The starting design is a 74-residue minibinder that lies across a cell wall hydrolase from Rhodospirillales, touching it with its first and third helices and with its loops. All the structures and binding effects here come from computation, and none from laboratory measurement.

Target sequence: MKHTAADADTLARTVFGEARGEKREGQTAVAWVIRNRVEMDLGNDGKPDWWGEGIQGVCKKPGQFSCWLKSDRNARIIQAVTIDHPVFRQCLLVADDVLRNAVADPTIGATHYHHHAIKPAWIKGATVTRRIGAHIFSRA

Starting binder: QNNIDPDLFFEEMAEPFGVKDKKLKRELRKALKRFIRAMRKKGVPVKMSLFEGPKPAGLVGEAKNLTRQLEALQ

Structure prediction before any mutation:
């Protein structure tokens, strides 16, 4: 998809905050959910920017990814991390692959995910697609 | 891990969810604080907005629902 270097950086930092403990496929899955939200927002009838504007807007919309909130101590970590961190380098490669269409969507079009240990109320209106790592992915 | 300050989290979340009623704010603050403590204790990180679907009045109920599920985990 069309993107800037700042978009790729924000996506990689979000994946680092959300999934740095997941294997590469789990990191790829989170990145694809973000991409799916960006692309579906463009196609939503009468719903301007439901999940935020573009990659940076989706990543930073309050309540979507807590790793950007001041209340989450991870916010400082994800903004300070550099390419010296090997897991962050993997997150950069994952973000690049997803944005350049170098890897297929492992989530089958998911726009949501949640930890397998809990069941949010919104799951009743969603179609579960896959479990990848600790997360259950779904289309809603 | 789950390194979220519950009081700051409530403050950051109340406005985006459109919570204006004073009684609802108090209830949501209590519910969110208990929710975050339960997530921390059980090691279940916040990965997506778990409250994306509910309107402001439903946020307390969802926070309580998720907390109950977490507390029931073995």
């Amino acid at each position: 998809m069309k993107h800037t270097a700042a978009d790729a950086d924000t996506l990689a930092r979000t994946v680092f905050g959300e999934a740095r403990g997941e294997k590469r496929e789990g990191q790829t899955a989170v990145a694809w959910v973000i991409r799916n939200r960006v692309e579906m927002d463009l196609g939503n009838d009468g719903k301007p920017d439901w999940w935020g504007e573009g990659i940076q807007g989706v990543c930073k919309k309050p309540g979507q990814f807590s790793c950007w909130l001041k209340s989450d101590r991870n916010a400082r970590i994800i903004q300070a991390v550099t390419i010296d961190h090997p897991v962050f380098r993997q997150c950069l490669l994952v973000a690049d692959d997803v944005l350049r269409n170098a890897v297929a969507d492992p989530t089958i079009g998911a726009t949501h995910y949640h930890h397998h240990a809990i069941k949010p109320a919104w799951i009743k209106g969603a179609t579960v697609t896959r479990r990848i790592g600790a997360h259950i992915f779904s289309r809603a | 891990q789950n390194n979220i300050d519950p009081d700051l989290f409530f403050e950051e979340m109340a406005e985006p969810f459109g919570v204006k009623d004073k009684k609802l704010k108090r209830e949501l603050r209590k519910a969110l604080k208990r929710f975050i403590r339960a997530m921390r204790k059980k090691g279940v990180p916040v990965k997506m907005s778990l409250f994306e679907g509910p309107k402001p009045a439903g946020l307390v109920g969802e926070a309580k629902n998720l907390t109950r599920q977490l507390e029931a985990l073995q």

The binder's N-terminal loop and first helix follow the target from Leu69 to Asn74, and also reach the target's Pro62. Its middle loop meets the target's Glu18, Arg37 and His115, while its third helix rests on the target's Ile118 to Ala121. Mutations are always in the binder, and each mutant is compared with the template, the best design so far.

## Positions 50 and 69

What does Leu50Phe+Gln69Trp do to predicted affinity? It lowers it sharply. In the template, Leu50 rests on the target's Ile118 and Pro120, and Gln69 hydrogen-bonds to the backbone of the target's Lys119. The mutant cannot be placed reliably. Two aromatic rings may crowd this patch, but neither can be blamed individually.

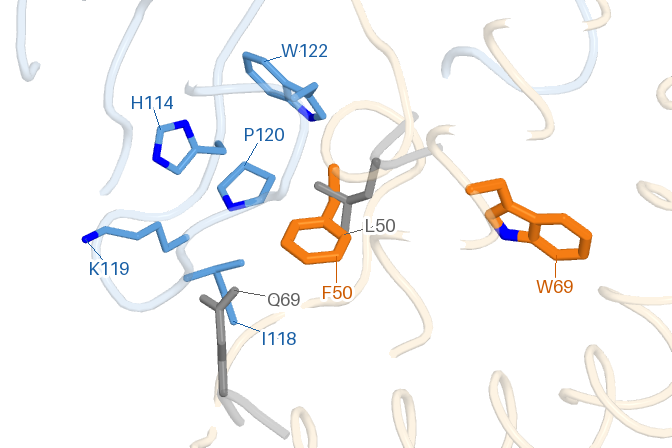
Leu50Phe+Gln69Trp near the target's Ile118, Lys119 and Pro120, with old side chains gray, new ones orange and target residues blue. In every panel, a dashed line is a polar contact in that particular model; the discussion ignores those that don't recur across predictions.

## Position 66

Is Leu66Lys predicted to bind more strongly? No, it appears to bind far more weakly. Leu66, on the third helix, lies against the target's Ile118 and Pro120, and with lysine no dependable pose emerges. A charge is probably poorly accommodated on these nonpolar side chains.

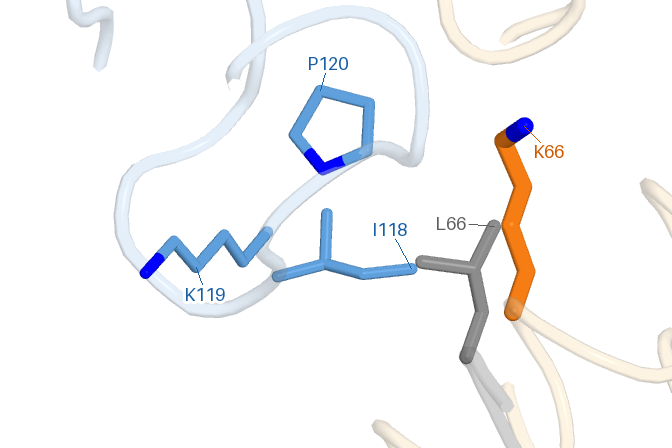
Leu66Lys beside the target's Ile118, Lys119 and Pro120.

## Position 50

Could you say whether Leu50Asn is a favourable change? It is predicted to be unfavourable. The polar asparagine still touches the target's Ile118 but gives up Pro120. Although the binder's Phe9 picks up the target's Ser71, the lost nonpolar contact may matter more in this template.

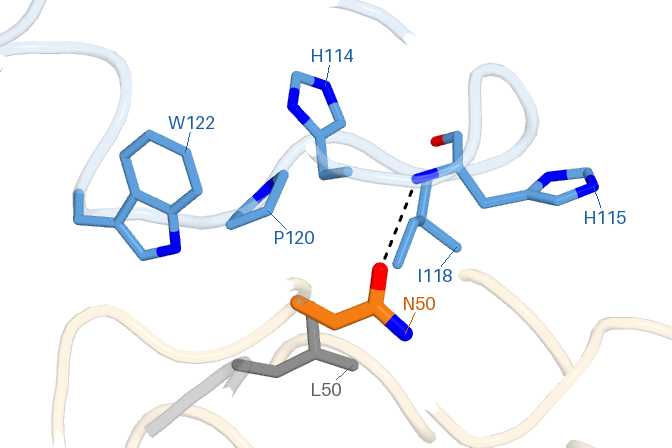
Leu50Asn near the target's Ile118, Pro120 and Trp122.

## Position 3

How does Asn3Gln change binding? It leaves predicted binding about as it is. Both residues lean on the target's Arg73 and form a backbone-to-backbone hydrogen bond with it, which needs no particular side chain.

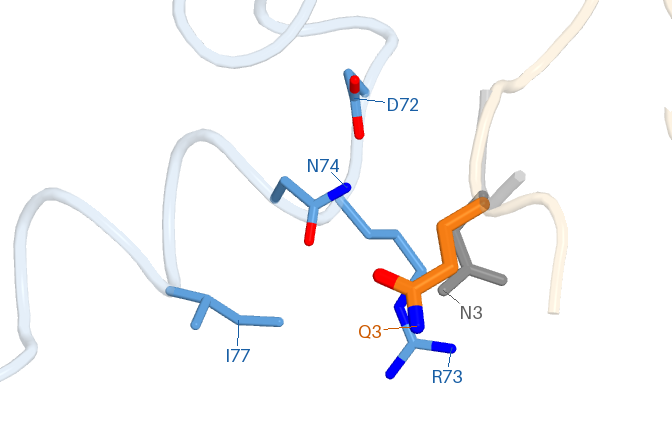
Asn3Gln beside the target's Asp72, Arg73 and Asn74.

## Positions 45 and 46

And what does Pro45Phe+Val46His do to affinity? It greatly reduces it in the prediction. In the template's middle loop, Pro45 sits against the target's His115 and Val46 grazes the target's Ser66. The mutant has no convincing pose. Added bulk or the loss of proline's rigidity could be responsible, and the pair cannot be separated.

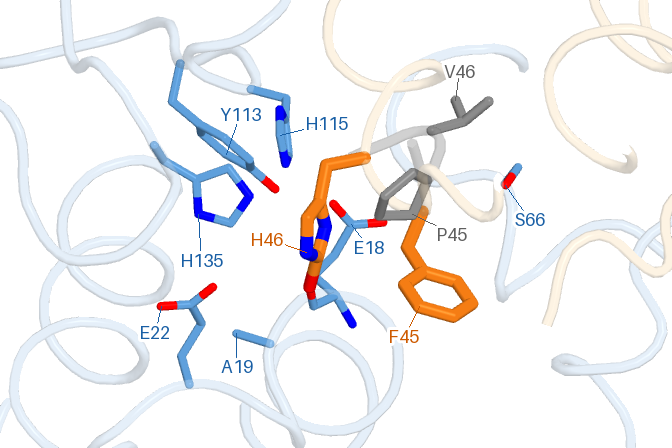
Pro45Phe+Val46His near the target's Glu18, Ser66 and His115.

## Position 69

Might Gln69Asp be expected to bind more poorly? Yes, much poorer binding is expected. Gln69 touches the target's Lys119 and bonds to its backbone, whereas the mutant finds no reliable placement. Aspartate is shorter and cannot donate a hydrogen bond, so it probably cannot stand in for the amide, even with a lysine nearby.

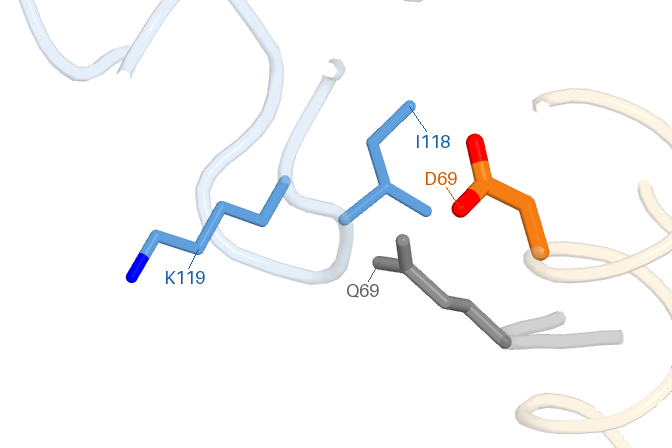
Gln69Asp laid onto the template's pose, beside the target's Ile118 and Lys119.

## Position 16

What happens to predicted affinity with Pro16Ile? It rises. Proline in this first-helix position touches the target's Pro62, and isoleucine covers Gly63 as well. It may also steady the helix by restoring a backbone NH. Elsewhere, the binder's Glu52 gains the target's Trp51 and His112, while the binder's Gln1 loses its bond to Asn74 and its Leu66 leaves Pro120. This mutant becomes the template.

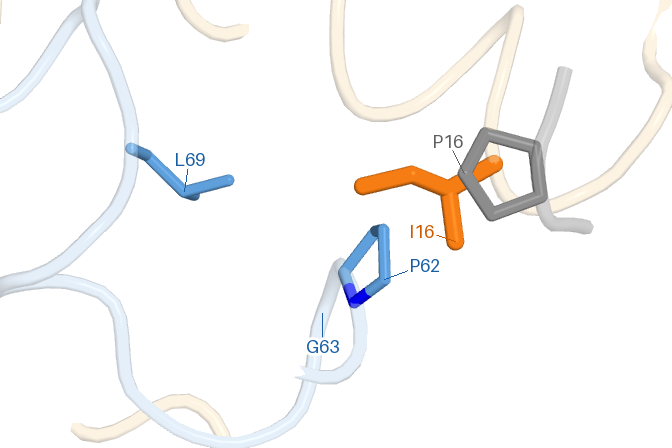
Pro16Ile beside the target's Pro62, Gly63 and Leu69.

## Position 52

Is Glu52Phe predicted to bind more strongly? No, far more weakly. Glu52, in the middle loop, forms a salt bridge with the target's Arg37 and rests on its Trp51 and His112. Phenylalanine yields no trustworthy pose, suggesting that aromatic neighbours cannot make up for the loss of a charged, polar partner.

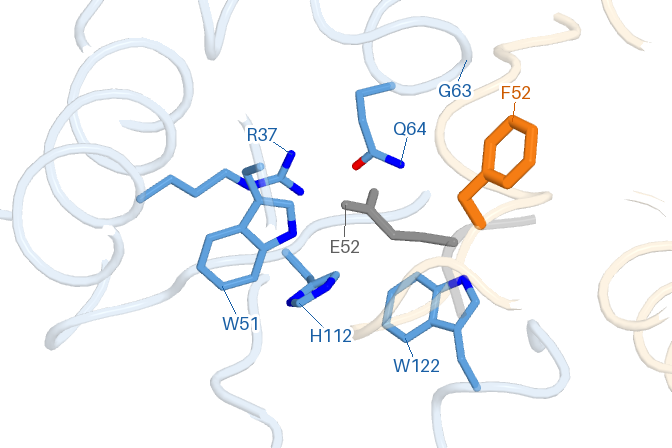
Glu52Phe among the target's Arg37, Trp51 and His112.

## Position 62

Would Glu62Asp be a favourable change? It is predicted to be strongly unfavourable. From the third helix, Glu62 touches the target's Ala121 and hydrogen-bonds to its backbone. Aspartate holds no lasting contact, and the binder shifts, its Pro45 leaving the target's His115. The charge is the same, so reach is the likely problem.

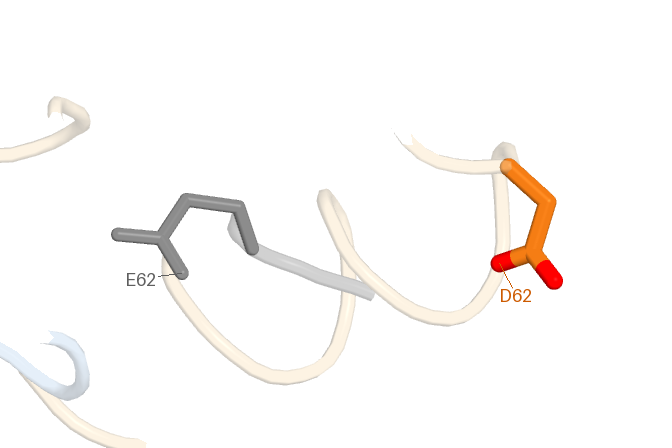
Glu62Asp, with the old binder laid onto the new pose and no target residue close enough to draw.

## Positions 50 and 54

How does Leu50Asn+Pro54Leu change binding? It boosts predicted binding greatly, and the mutant becomes the template. Asn50 only brushes the target's Ile118, Pro120 and Trp122, and position 54 has no lasting target contact before or after. Nearby, however, the backbones of the binder's Met48 and Ser49 gain hydrogen bonds to the target's Ser66 and Gly63, respectively, while some packing toward the binder's N-terminus is lost.

The middle loop may have settled into a better shape. Leu50Asn alone does worse on the earlier template, but Pro54Leu is never tried alone, so the credit stays with the pair.

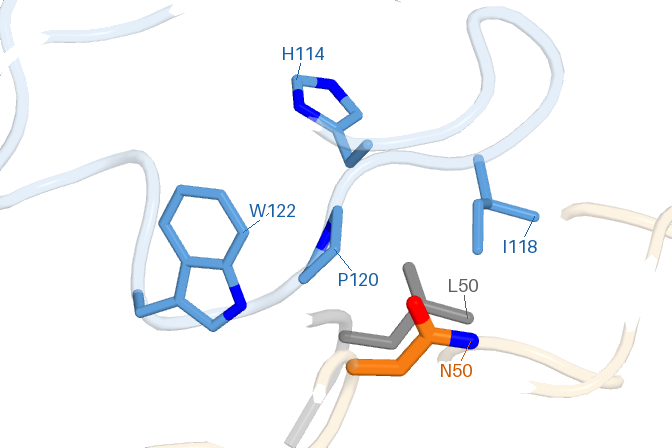
The Leu50Asn mutation near the target's Ile118, Pro120 and Trp122.

## Position 1

What does Gln1Leu do to affinity? It leaves the predicted affinity essentially alone. Either residue merely skims the target's Asn74, so the chemistry at this tip of the chain seems to matter little.

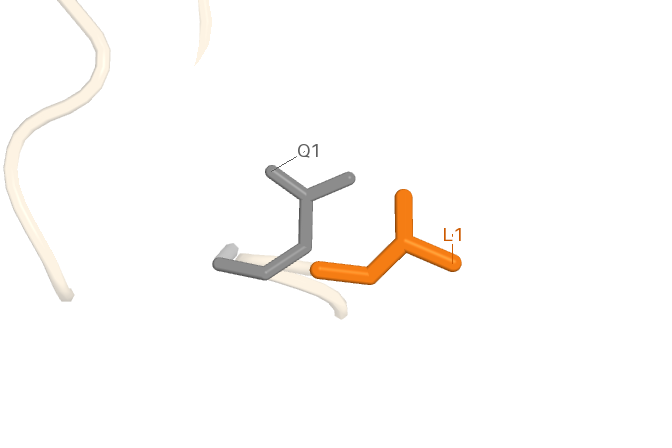
Gln1Leu, with no target residue close enough to draw.

## Position 68

Might Arg68Lys be expected to bind more poorly? No, binding should be similar. Neither side chain keeps in contact with the target from this third-helix position, and the positive charge is preserved.

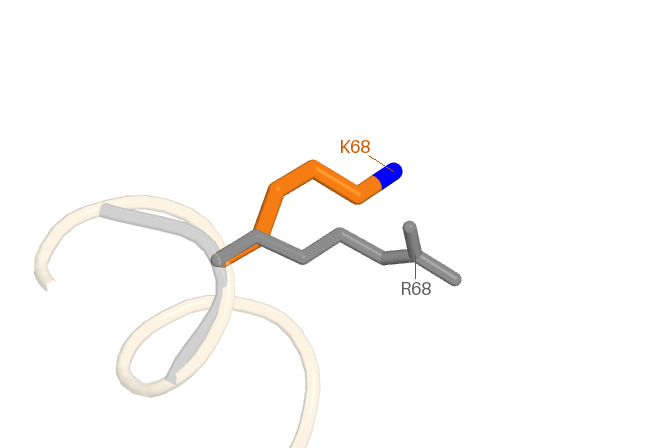
Arg68Lys, with no target residue within drawing range.

## Positions 4 and 12

What does Ile4Tyr+Glu12Gln do to predicted affinity? It lowers it. Tyrosine loses Ile4's contact with the target's Asp72. Glu12 rests on the target's Leu69 and Lys70 and bonds to the Lys70 and Ser71 backbone as well as the Ser71 side chain. Glutamine keeps only Leu69 and that side-chain bond. The binder's Asn3 and Asp5 also lose their backbone bonds, a loosening to which either mutation could contribute.

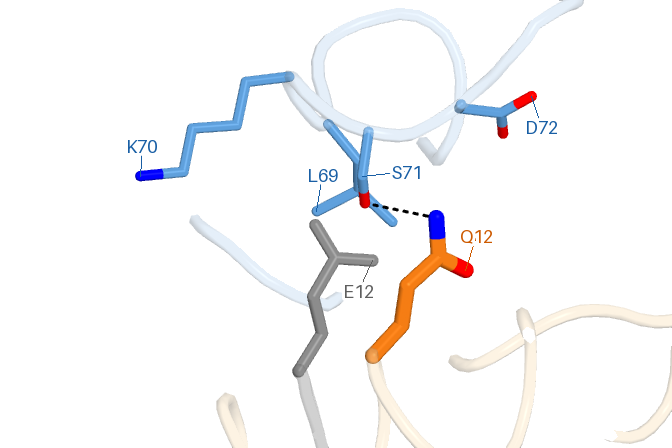
The Glu12Gln mutation beside the target's Leu69, Lys70 and Ser71.

## Positions 5 and 49

Is Asp5Lys+Ser49His predicted to bind more strongly? No, it appears comparable. Both loop positions keep their backbone bonds. His49 adds hydrogen bonds to the backbone of the target's Gln64 and Tyr113, while Lys5 brings a positive charge close to the target's Arg73 and Arg76. Gain and repulsion may cancel, or both may be small.

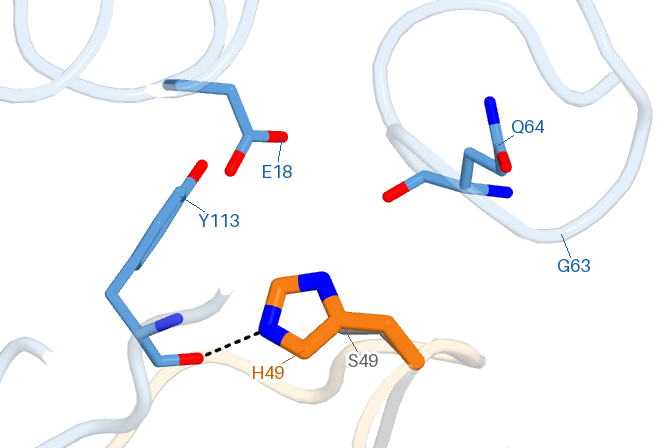
The Ser49His mutation near the target's Gly63, Gln64 and Tyr113.

## Positions 9 and 12

Could you say whether Phe9Met+Glu12Leu is favourable? It is predicted to be very unfavourable. Methionine loses Phe9's contact with the target's Ser71. Leucine still touches the target's Leu69 but can make none of Glu12's hydrogen bonds, and the binder's Asn3 comes away from the target's Arg73. The missing bonds are a plausible cause, though Phe9Met may share the blame.

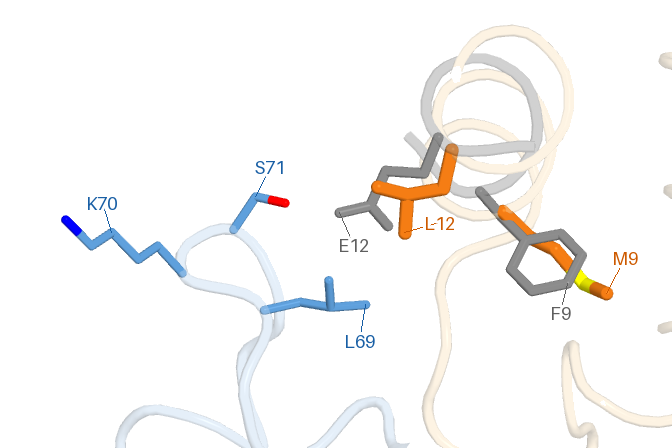
Phe9Met+Glu12Leu beside the target's Leu69, Lys70 and Ser71.

## Position 46

How does Val46Ile change binding? Predicted binding stays much the same. The slightly larger side chain grazes the target's Ser66 just as valine does, and a new contact between the binder's Asn50 and the target's Pro120 brings no clear benefit.

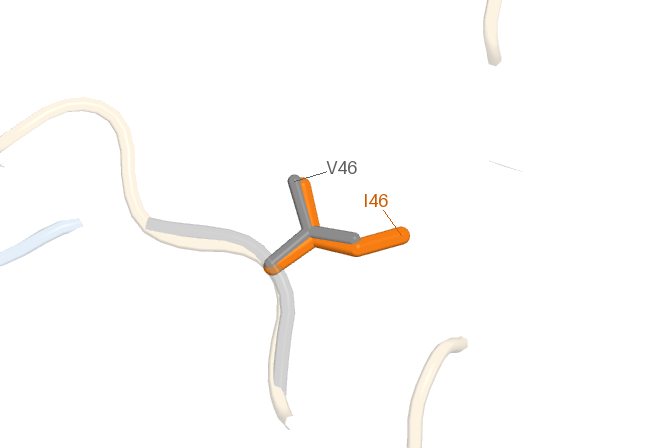
Val46Ile, with no target residue near enough to show.

## Position 69 again

What does Gln69Met do to affinity? It reduces it in the prediction. Methionine lies against the target's Ile118 and Lys119 but forfeits the hydrogen bond to the Lys119 backbone. The binder's Met48 also loses its bond to the target's Ser66. Taken with the aspartate result, this suggests the position needs glutamine's hydrogen bond more than extra packing.

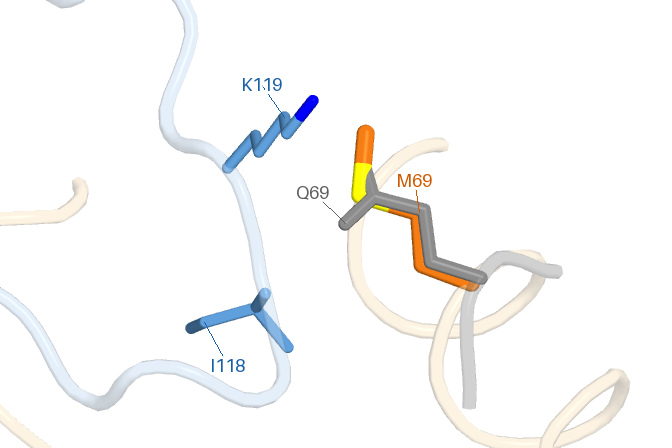
Gln69Met beside the target's Ile118 and Lys119.

## Position 50 again

Might Asn50Thr be expected to bind more poorly? Yes, poorer binding is expected. Threonine engages the target more than asparagine does, resting on Pro120 and bonding through its own backbone to Trp122. Yet the binder's Met48 and Ser49 lose their bonds to the target's Ser66 and Gly63. In this template, position 50 may matter chiefly for shaping the loop.

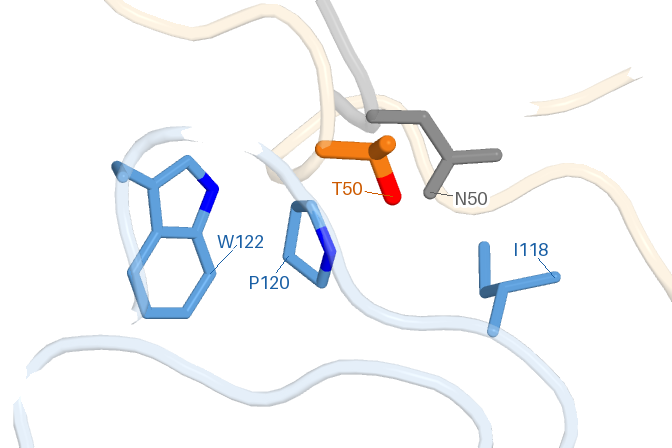
Asn50Thr near the target's Ile118, Pro120 and Trp122.

## Position 12

What does Glu12Ser do to predicted affinity? It lowers it. Serine keeps a hydrogen bond to the target's Ser71 but loses the bonds to the target's backbone and the packing on Leu69 and Lys70. The binder's Asp5 and Phe9 also let go of Ser71. With position 12 changed alone, we can infer that glutamate's reach and carboxylate help anchor this end.

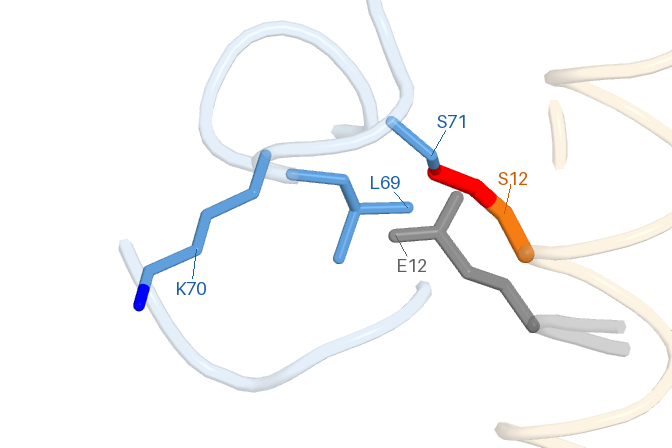
Glu12Ser beside the target's Leu69, Lys70 and Ser71.

## What this target wants

The best design carries Pro16Ile+Leu50Asn+Pro54Leu. It is predicted to bind far better than the starting design, with a confidently modelled interface.

Final binder: QNNIDPDLFFEEMAEIFGVKDKKLKRELRKALKRFIRAMRKKGVPVKMSNFEGLKPAGLVGEAKNLTRQLEALQ

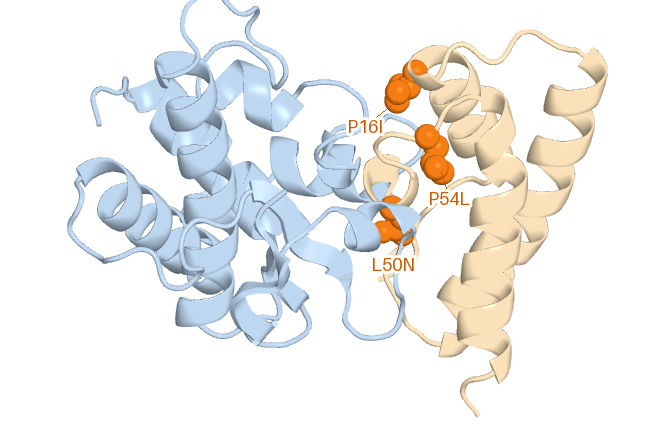
The whole final complex, with the target pale blue, the binder pale orange and side chains that differ from the start as orange spheres.

The predictions favour long polar side chains that reach the target's backbone: the binder's Glu12 at Lys70 and Ser71, its Glu62 at Ala121, and its Gln69 at Lys119. They also favour keeping the binder's Glu52, which pairs with the target's Arg37 early on and bonds to His112 in the final model.

Nonpolar side chains appear to suit binder position 16, where isoleucine meets the target's Pro62, and position 66, where leucine fares far better than lysine. In the middle loop, the predictions favour Asn50 together with Leu54, with the backbone of the binder's Met48 and Ser49 bonded to the target. Binder positions 1, 3, 46 and 68 tolerate the single substitutions tried.

The changes to avoid, by these predictions, are shortening the polar anchors, trading them for hydrophobic residues, putting a positive charge against the target's Ile118 and Pro120, and adding bulky rings in pairs at binder positions 45 and 46 or 50 and 69.